# Shaping a minibinder for a DinB-like protein

The target is a DinB-like domain-containing protein from Gammaproteobacteria.

Target sequence: MPHPVTYCSQEMLEQGERLLRDLPADAYSAVPPGGGSTIGQHIRHMLDHYQCLMNAEHGRVDYDVRHRGSVVETDIGTARALIADLLAWVRTLDDEALSQAIVVRSEVSLCRTVCAEVGSTIGRELMFLSSHMVHHQAIVALIAKSLSVPVEPGLGLAPATRSYLRAVG

Starting minibinder: SNFGDITDEDVEFLEEALEYLLEERARGGDPFFIEQLIIFAESLLKYAETGEANFTPQYAQDMLEFIQDYFENN

In silico complex, binder last:
């Protein structure tokens, strides 16, 4: 049984898989109405963050590393394969794995280029990722709707928002 | 007068939002997400002024609502 800390990440990845399963290839790479990044670019951005955590080298994570222009942005099959790898990894995380210490590197100044490293855990970072990547799922839902692609209800809604909506109606 | 159902209040909101988003981009926030919001705001302002768009009036309202929700909830 998966650990509760992983629920939102699994749900987001599963929602992404369901969307990509039926998404036309040309919609994945289409520049959206009004401009901006494609569905593929938003998906790649989300998956980069999860992949950085899954592949933390020597217990270190730097979310500023990007794979812009990768095949993940343009090939739904590659994106779905990565989602499957991430789901498999997330589903294996127990209390011990989630408590494993890691070091996170980030820029820490508004006006200077200065980086620092702080301690964290896998579990804490999963909670961080699920709370921040939901914005990109919300954009993906918006773009898919503009391309007349059906999207499941609630794609891009945060856990607390979904709980509120279930309670009121 | 503005095109679509974009009101003068909506234009004022979008101009203030755009100013804030440009500052956030300069500060190095999540630049990928912030850039998308900037593009939405700029597209809506152009649409309000000129009526030119490659999107429907409904999508214009969806983009406006998305930006409003972001500023309401962060």
């Amino acid at each position: 049984m998966p650990h509760p800390v992983t629920y939102c990440s699994q749900e987001m990845l599963e929602q992404g898989e369901r969307l990509l399963r039926d998404l036309p290839a040309d919609a994945y790479s289409a520049v959206p109405p009004g401009g901006g990044s494609t569905i593929g670019q938003h998906i790649r951005h989300m998956l980069d963050h999860y992949q950085c955590l899954m592949n933390a080298e020597h217990g270190r994570v730097d979310y500023d590393v990007r794979h812009r222009g990768s095949v993940v942005e343009t090939d739904i099959g590659t994106a779905r394969a990565l989602i499957a790898d991430l789901l498999a990894w997330v589903r294996t995380l127990d209390d011990e794995a989630l408590s494993q210490a890691i070091v996170v590197r980030s820029e820490v100044s508004l006006c200077r280029t200065v980086c620092a490293e702080v301690g964290s855990t896998i579990g804490r970072e999963l909670m961080f990722l699920s709370s921040h990547m939901v914005h990109h799922q919300a954009i993906v839902a918006l773009i898919a709707k503009s391309l007349s692609v059906p999207v499941e209800p609630g794609l891009g809604l945060a856990p607390a928002t979904r709980s509120y909506l279930r309670a009121v109606g | 007068s503005n095109f679509g159902d974009i009101t003068d209040e909506d234009v004022e909101f979008l101009e203030e939002a755009l100013e804030y988003l440009l500052e956030e981009r300069a500060r190095g926030g999540d630049p990928f997400f912030i850039e998308q919001l900037i593009i939405f705001a700029e597209s809506l302002l152009k649409y309000a002024e000129t009526g030119e768009a490659n999107f429907t009036p409904q999508y214009a309202q969806d983009m406006l609502e998305f930006i409003q929700d972001y500023f309401e909830n962060n």

The structures and binding changes described here are computational predictions, not laboratory observations.

## The target's histidines

The first round makes the change Asp30→Glu in the loop before the binder's second helix, where the aspartate hydrogen bonds to target His136. The variant is expected to bind about as well as the starting design, which remains the current lead. The longer glutamate hydrogen bonds to target His45 and His132 as well as His136, but the cost of ordering a more flexible side chain may offset the extra reach.

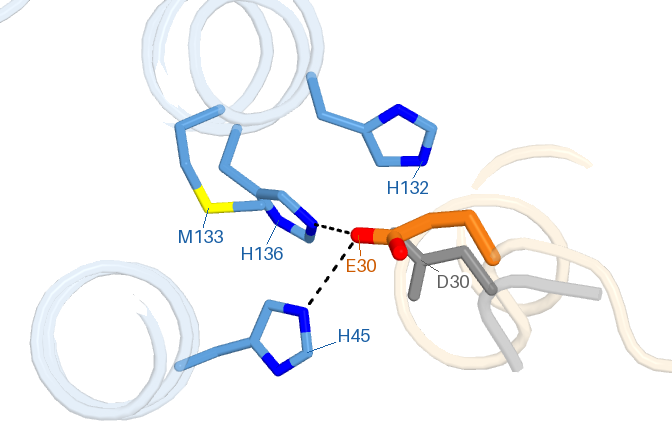
Asp30→Glu, with the old side chain in gray, the new one in orange, and target His45, His132, Met133 and His136 in blue. In every panel, a dashed line is a polar contact in that particular model; only those that persist from model to model count as bonds in the text.

Tyr70→His alters a residue in the binder's third helix that rests against target His135. Predicted binding is essentially unchanged, so the tyrosine stays. The new histidine has no lasting contact with the target, which suggests that the original contact contributes little.

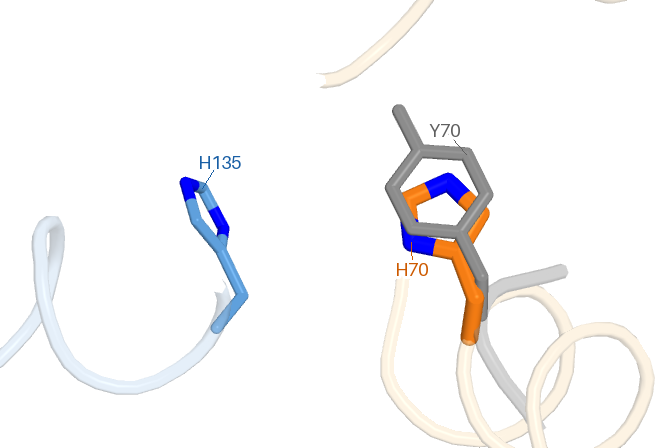
Tyr70→His beside target His135.

## The glycine loop and the neighboring helix

In the binder's second helix, Ile39 lies against Gly35 and Gly36 of a target loop. With Ile39→Lys, the design is expected to be neither a stronger nor a weaker binder, and the change is dropped. Lysine keeps the Gly36 contact, perhaps because its hydrocarbon stem can partly stand in for isoleucine.

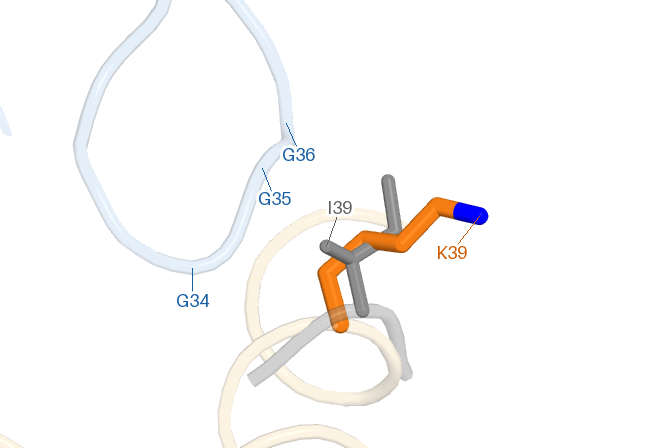
Ile39→Lys with target Gly34, Gly35 and Gly36.

The next round combines Tyr59→Trp + Asp62→Met in the third helix. The tyrosine touches target Pro33, Leu142 and Ser146, while the aspartate meets target Leu142 and forms a salt bridge with Lys145. The pair is expected to bind comparably to the current lead, and neither change is kept. Tryptophan retains the tyrosine's partners and adds a hydrogen bond to the Pro33 backbone. Methionine lies against Leu142 and Lys145 but cannot form a salt bridge. A gain may cancel a loss, or both changes may be neutral.

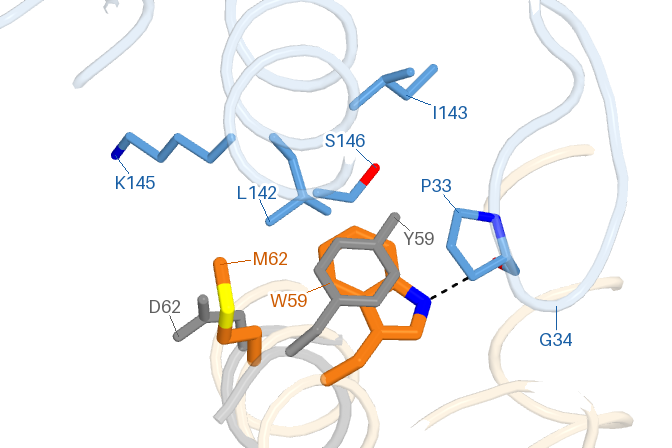
Tyr59→Trp + Asp62→Met among target Pro33, Leu142, Lys145 and Ser146.

Ser43→Thr adds a methyl group to a second-helix residue that hydrogen bonds to the backbone of target Gly34. The prediction is a tie, so serine remains. Threonine makes the same bond, and its methyl apparently finds nothing useful to do.

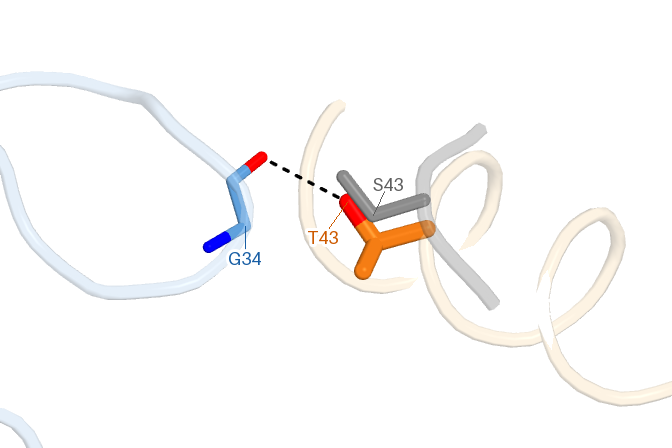
Ser43→Thr next to target Gly34.

Tyr59→Arg replaces the binder ring that spans target Pro33, Leu142 and Ser146. This design is expected to be a far weaker binder and is set aside. Its placement on the target is too uncertain for new contacts to be described. Plausibly, a flexible, charged side chain is a poor substitute for a ring against proline and leucine, and nearby target Lys145 may repel it.

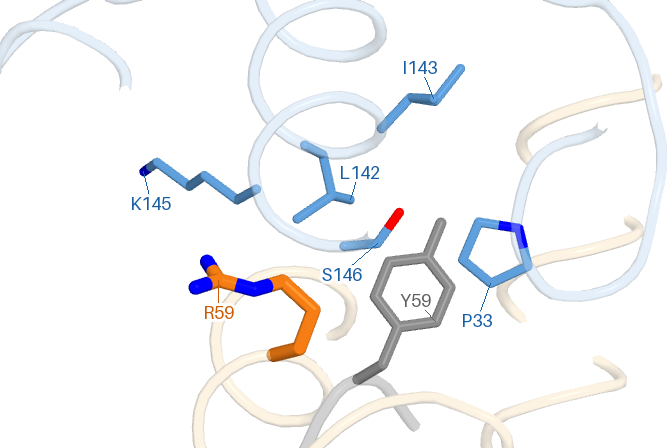
Tyr59→Arg shown with target Pro33, Leu142, Lys145 and Ser146.

At the binder's C-terminus, Asn74→Gln lengthens a residue that only grazes target His135. Expected binding holds steady, and the current lead stands. The glutamine settles on no target partner, so this tail probably matters little to the interface.

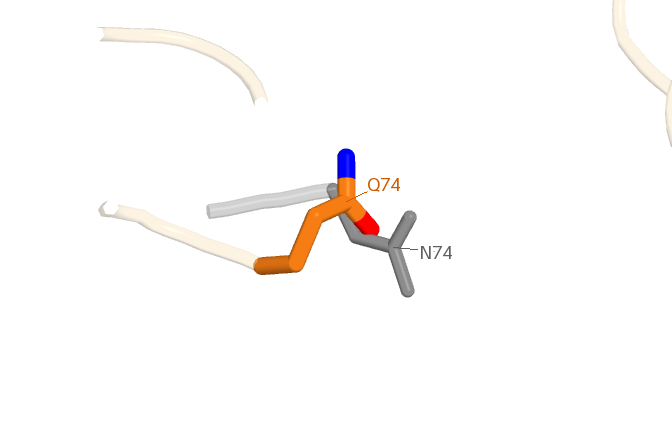
Asn74→Gln, with no target residue near enough to draw.

## The hydrophobic patch at target Ile139 and Leu142

Phe40→Trp enlarges a ring in the binder's second helix that leans on target Leu142. The result is expected to be a stronger binder and becomes the current lead. Tryptophan keeps Leu142 and also reaches target Ile139. These aliphatic residues sit about a helical turn apart, and the broader indole ring likely shields more of their shared surface from water.

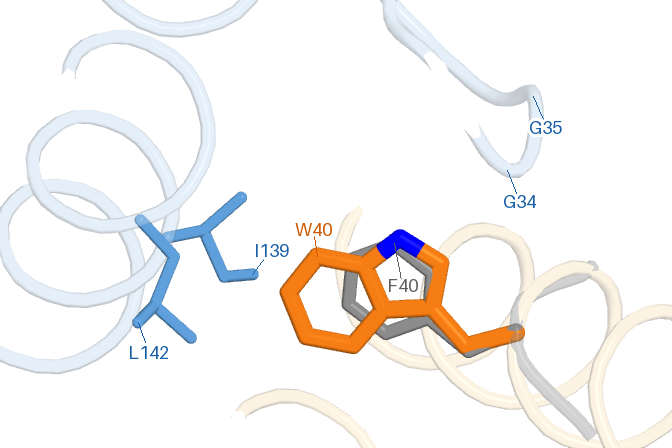
Phe40→Trp with target Gly34, Gly35, Ile139 and Leu142.

From the third helix, binder Phe66 covers target Ala138, Ile139 and Leu142. Phe66→Val is expected to bind much like the current lead and is not adopted. Valine reaches only Ile139. Elsewhere, binder Trp40 gains contact with target Gly34 and a hydrogen bond to the Gly35 backbone, and binder Gln36 gains contact with target Gly36. Binder Asp30, however, loses hydrogen bonds to target His45 and His136. The tie may reflect compensation across the interface, so it does not show that the ring is idle.

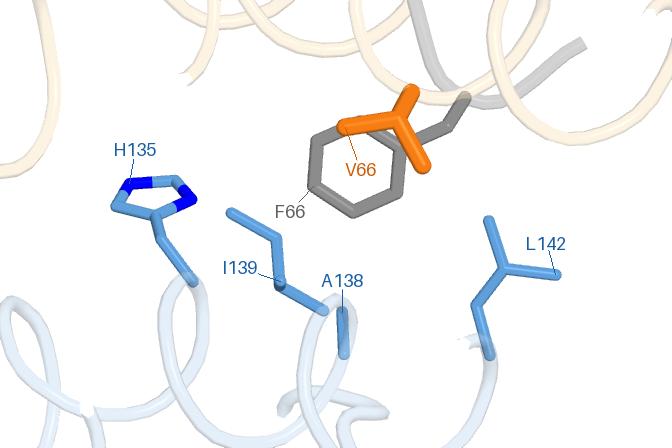
Phe66→Val facing target His135, Ala138, Ile139 and Leu142.

## The histidine cluster and the interface rim

Ala26→Asp puts a charge in the binder's first helix, where the alanine has no consistent target contact. A stronger binder is expected, and the change joins Trp40 in the current lead. The aspartate merely brushes target Leu110, while binder Asp30 loses a contact with target His132. These contacts do not explain the gain.

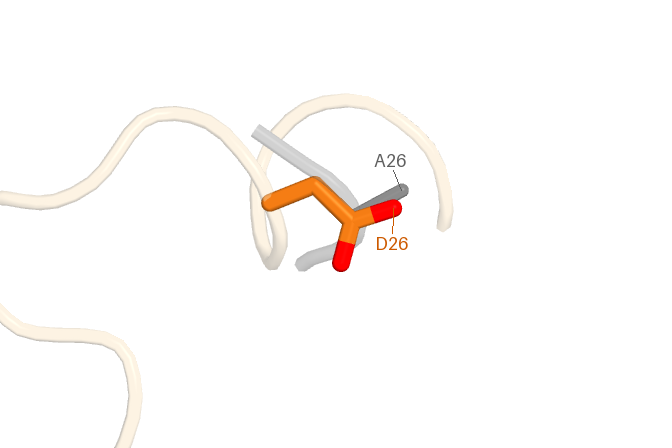
Ala26→Asp, with no target residue within drawing range.

Near the start of the second helix, Phe32→Met replaces a ring that sits among target Ser37, Gln41, His42, His45 and His136. This variant is expected to be a stronger binder and takes over as the current lead. Methionine gives up Ser37 but keeps the other partners. Its slim, flexible side chain may fit among these polar residues more comfortably than a rigid ring.

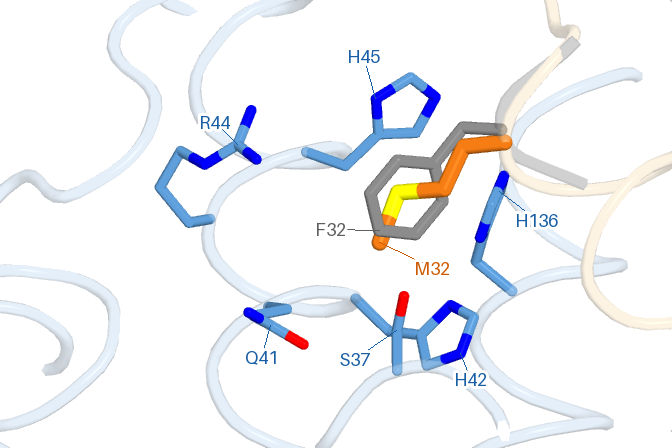
Phe32→Met amid target Ser37, Gln41, His42, His45 and His136.

Gln58→Glu + Tyr59→His changes neighbors in the third helix. The glutamine has no regular target partner, whereas the tyrosine contacts target Pro33, Leu142 and Ser146. Together the changes are expected to give a stronger binder, and both are carried forward. Glu58 forms a salt bridge with target Lys145. His59 preserves the ring contacts and hydrogen bonds to the Pro33 backbone, and binder Met63 now meets target Gly34. Both the charge pairing and the hydrogen bond could help, but neither change is tested alone, so the credit cannot be assigned.

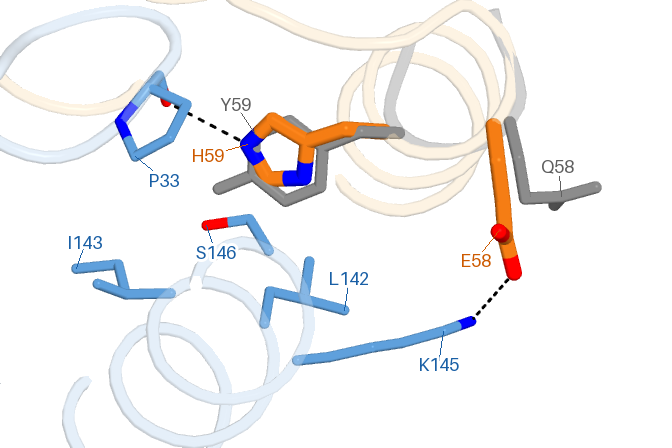
Gln58→Glu + Tyr59→His near target Pro33, Leu142, Lys145 and Ser146.

Glu52→Lys reverses a charge in the loop before the binder's third helix, at a position with no stable target contact. Binding is predicted to be about the same, and glutamate stays. Lysine finds no partner either, which probably explains why either charge is tolerated.

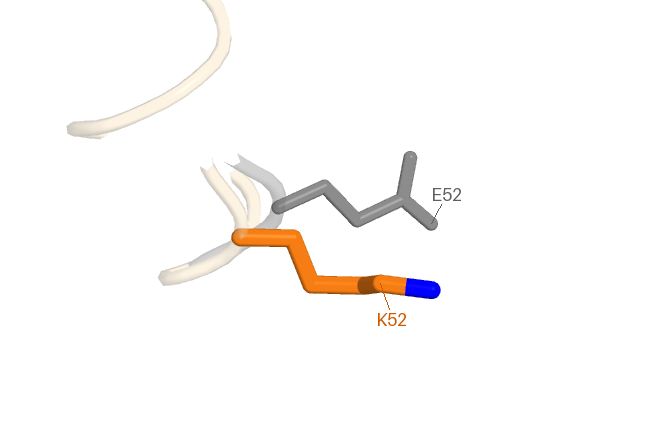
Glu52→Lys, with no target residue close enough to appear.

## Along the backbone of the glycine loop

Ser43→Ala removes the hydroxyl from a binder residue that both touches target Gly34 and hydrogen bonds to its backbone. The variant is expected to be a similar binder, leaving the current lead in place. Alanine loses the bond and only skims Gly34. Since serine, threonine and alanine all perform alike, the bond seems to offer little net benefit, perhaps because water can satisfy the same groups.

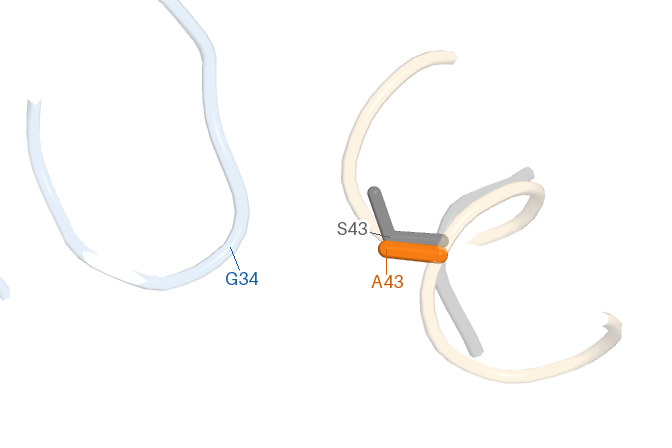
Ser43→Ala beside target Gly34.

Gln36→Asn shortens a second-helix residue that hydrogen bonds to target His42 and the backbone of target Gly35 and Ser37, while nestling against Gly36, His42 and Ile139. No clear shift in binding is expected, so glutamine is retained. Asparagine keeps the Ser37 and His42 bonds and the Ile139 contact. It loses the Gly35 bond, but binder Trp40 now bonds to that backbone, which may make up the difference.

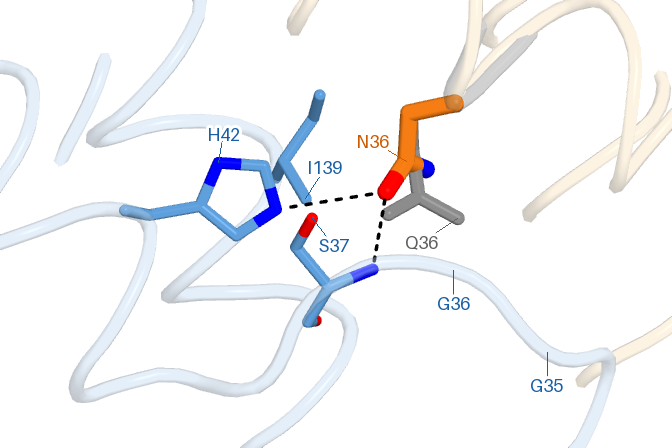
Gln36→Asn with target Gly35, Gly36, Ser37, His42 and Ile139.

Ile39→Leu moves a branch in the binder side chain lying over target Gly35 and Gly36. The design is expected to be a weaker binder, and isoleucine stays. Leucine makes only glancing contact with target Gly34 and Gly36. Glycines have no side chains to meet a partner halfway, so shape likely matters here. The tolerated lysine keeps its Gly36 contact, which suggests that close fit counts for more than hydrophobicity alone.

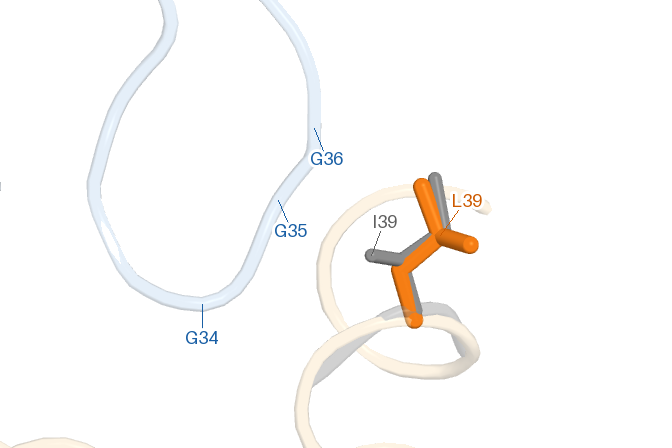
Ile39→Leu over target Gly34, Gly35 and Gly36.

## The flanks at target His45 and Lys145

Met32→Tyr places a ring where the binder's methionine contacts target Gln41, His42, His45 and His136. A weaker binder is expected, so methionine is kept. Tyrosine retains those partners, adds target Ser37 and hydrogen bonds to target Arg44. Yet both it and phenylalanine trail methionine, suggesting that a bulky ring carries a cost here that extra contacts do not repay.

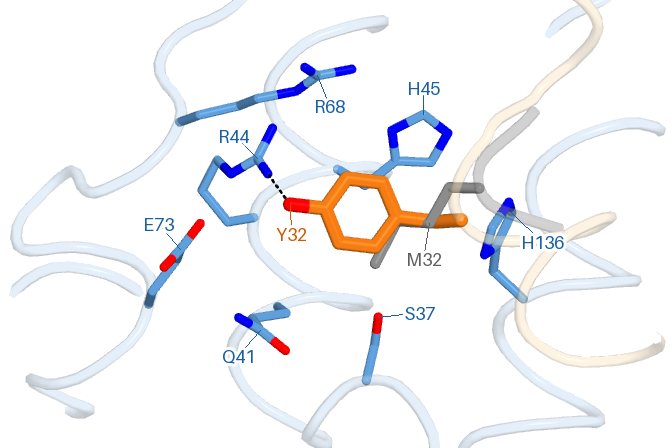
Met32→Tyr among target Ser37, Gln41, Arg44, His45 and His136.

Asp62→Met, now on its own, replaces the third-helix residue that touches target Leu142 and pairs with the charge of target Lys145. It is expected to make a weaker binder and is not kept. Methionine touches both residues, but the salt bridge disappears, as does the one from binder Glu58 to Lys145. Losing both probably explains the decline. The earlier tie with this change comes from a different setting, with Trp59 present and no Glu58 bridge to lose.

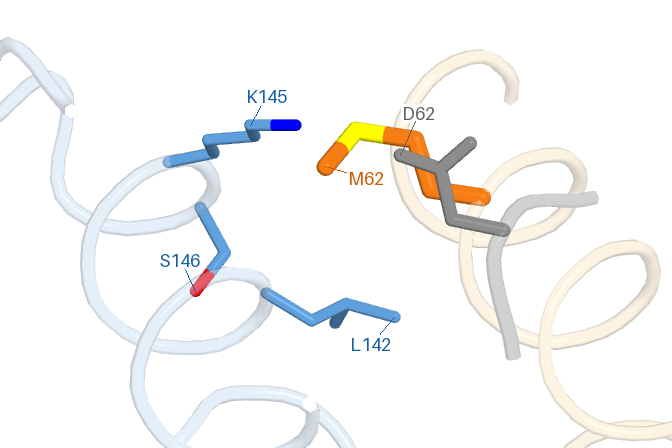
Asp62→Met alongside target Leu142, Lys145 and Ser146.

## The interface as a whole

The best design carries Ala26→Asp + Phe32→Met + Phe40→Trp + Gln58→Glu + Tyr59→His. It is expected to be a far stronger binder than the starting design, and its interface is modelled with confidence.

Final sequence: SNFGDITDEDVEFLEEALEYLLEERDRGGDPMFIEQLIIWAESLLKYAETGEANFTPEHAQDMLEFIQDYFENN

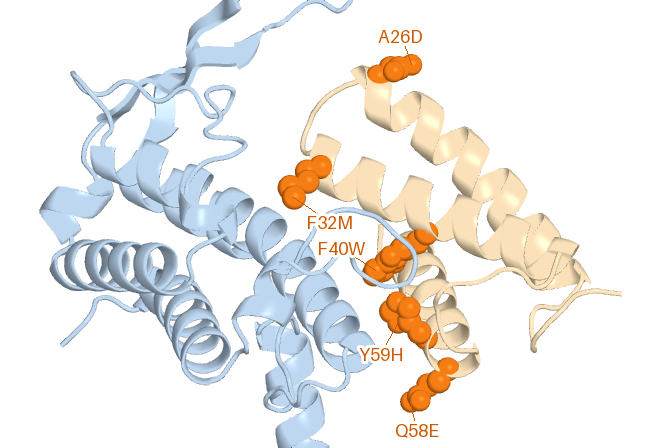
The final complex, with the target in pale blue, the binder in pale orange and the side chains that differ from the start as orange spheres.

The predictions favor a binder whose second and third helices carry most of the interface. Against the target's hydrophobic patch at Ile139 and Leu142, they prefer a broad tryptophan at binder position 40, accompanied by Phe33 (never varied) and Phe66 (where valine is tolerated). Among the target's histidines, they favor flexible methionine at position 32 and accept either acidic residue at 30.

Along the target's glycine loop, the modelled interface uses an amide at binder position 36, a close-fitting side chain such as isoleucine at 39, and a small residue at 43. Binder Asn54 and Phe55 also contact this loop, though neither is varied. Between target Pro33 and Lys145, the favored combination is a ring at 59, histidine in the best design, with acidic residues at 58 and 62. Aspartate at 26 helps for reasons the contacts leave open.

The predictions argue most strongly against arginine at binder position 59. They also disfavor phenylalanine or tyrosine at 32, leucine at 39, and swapping the acid at 62 for methionine once Glu58 shares its hold on target Lys145.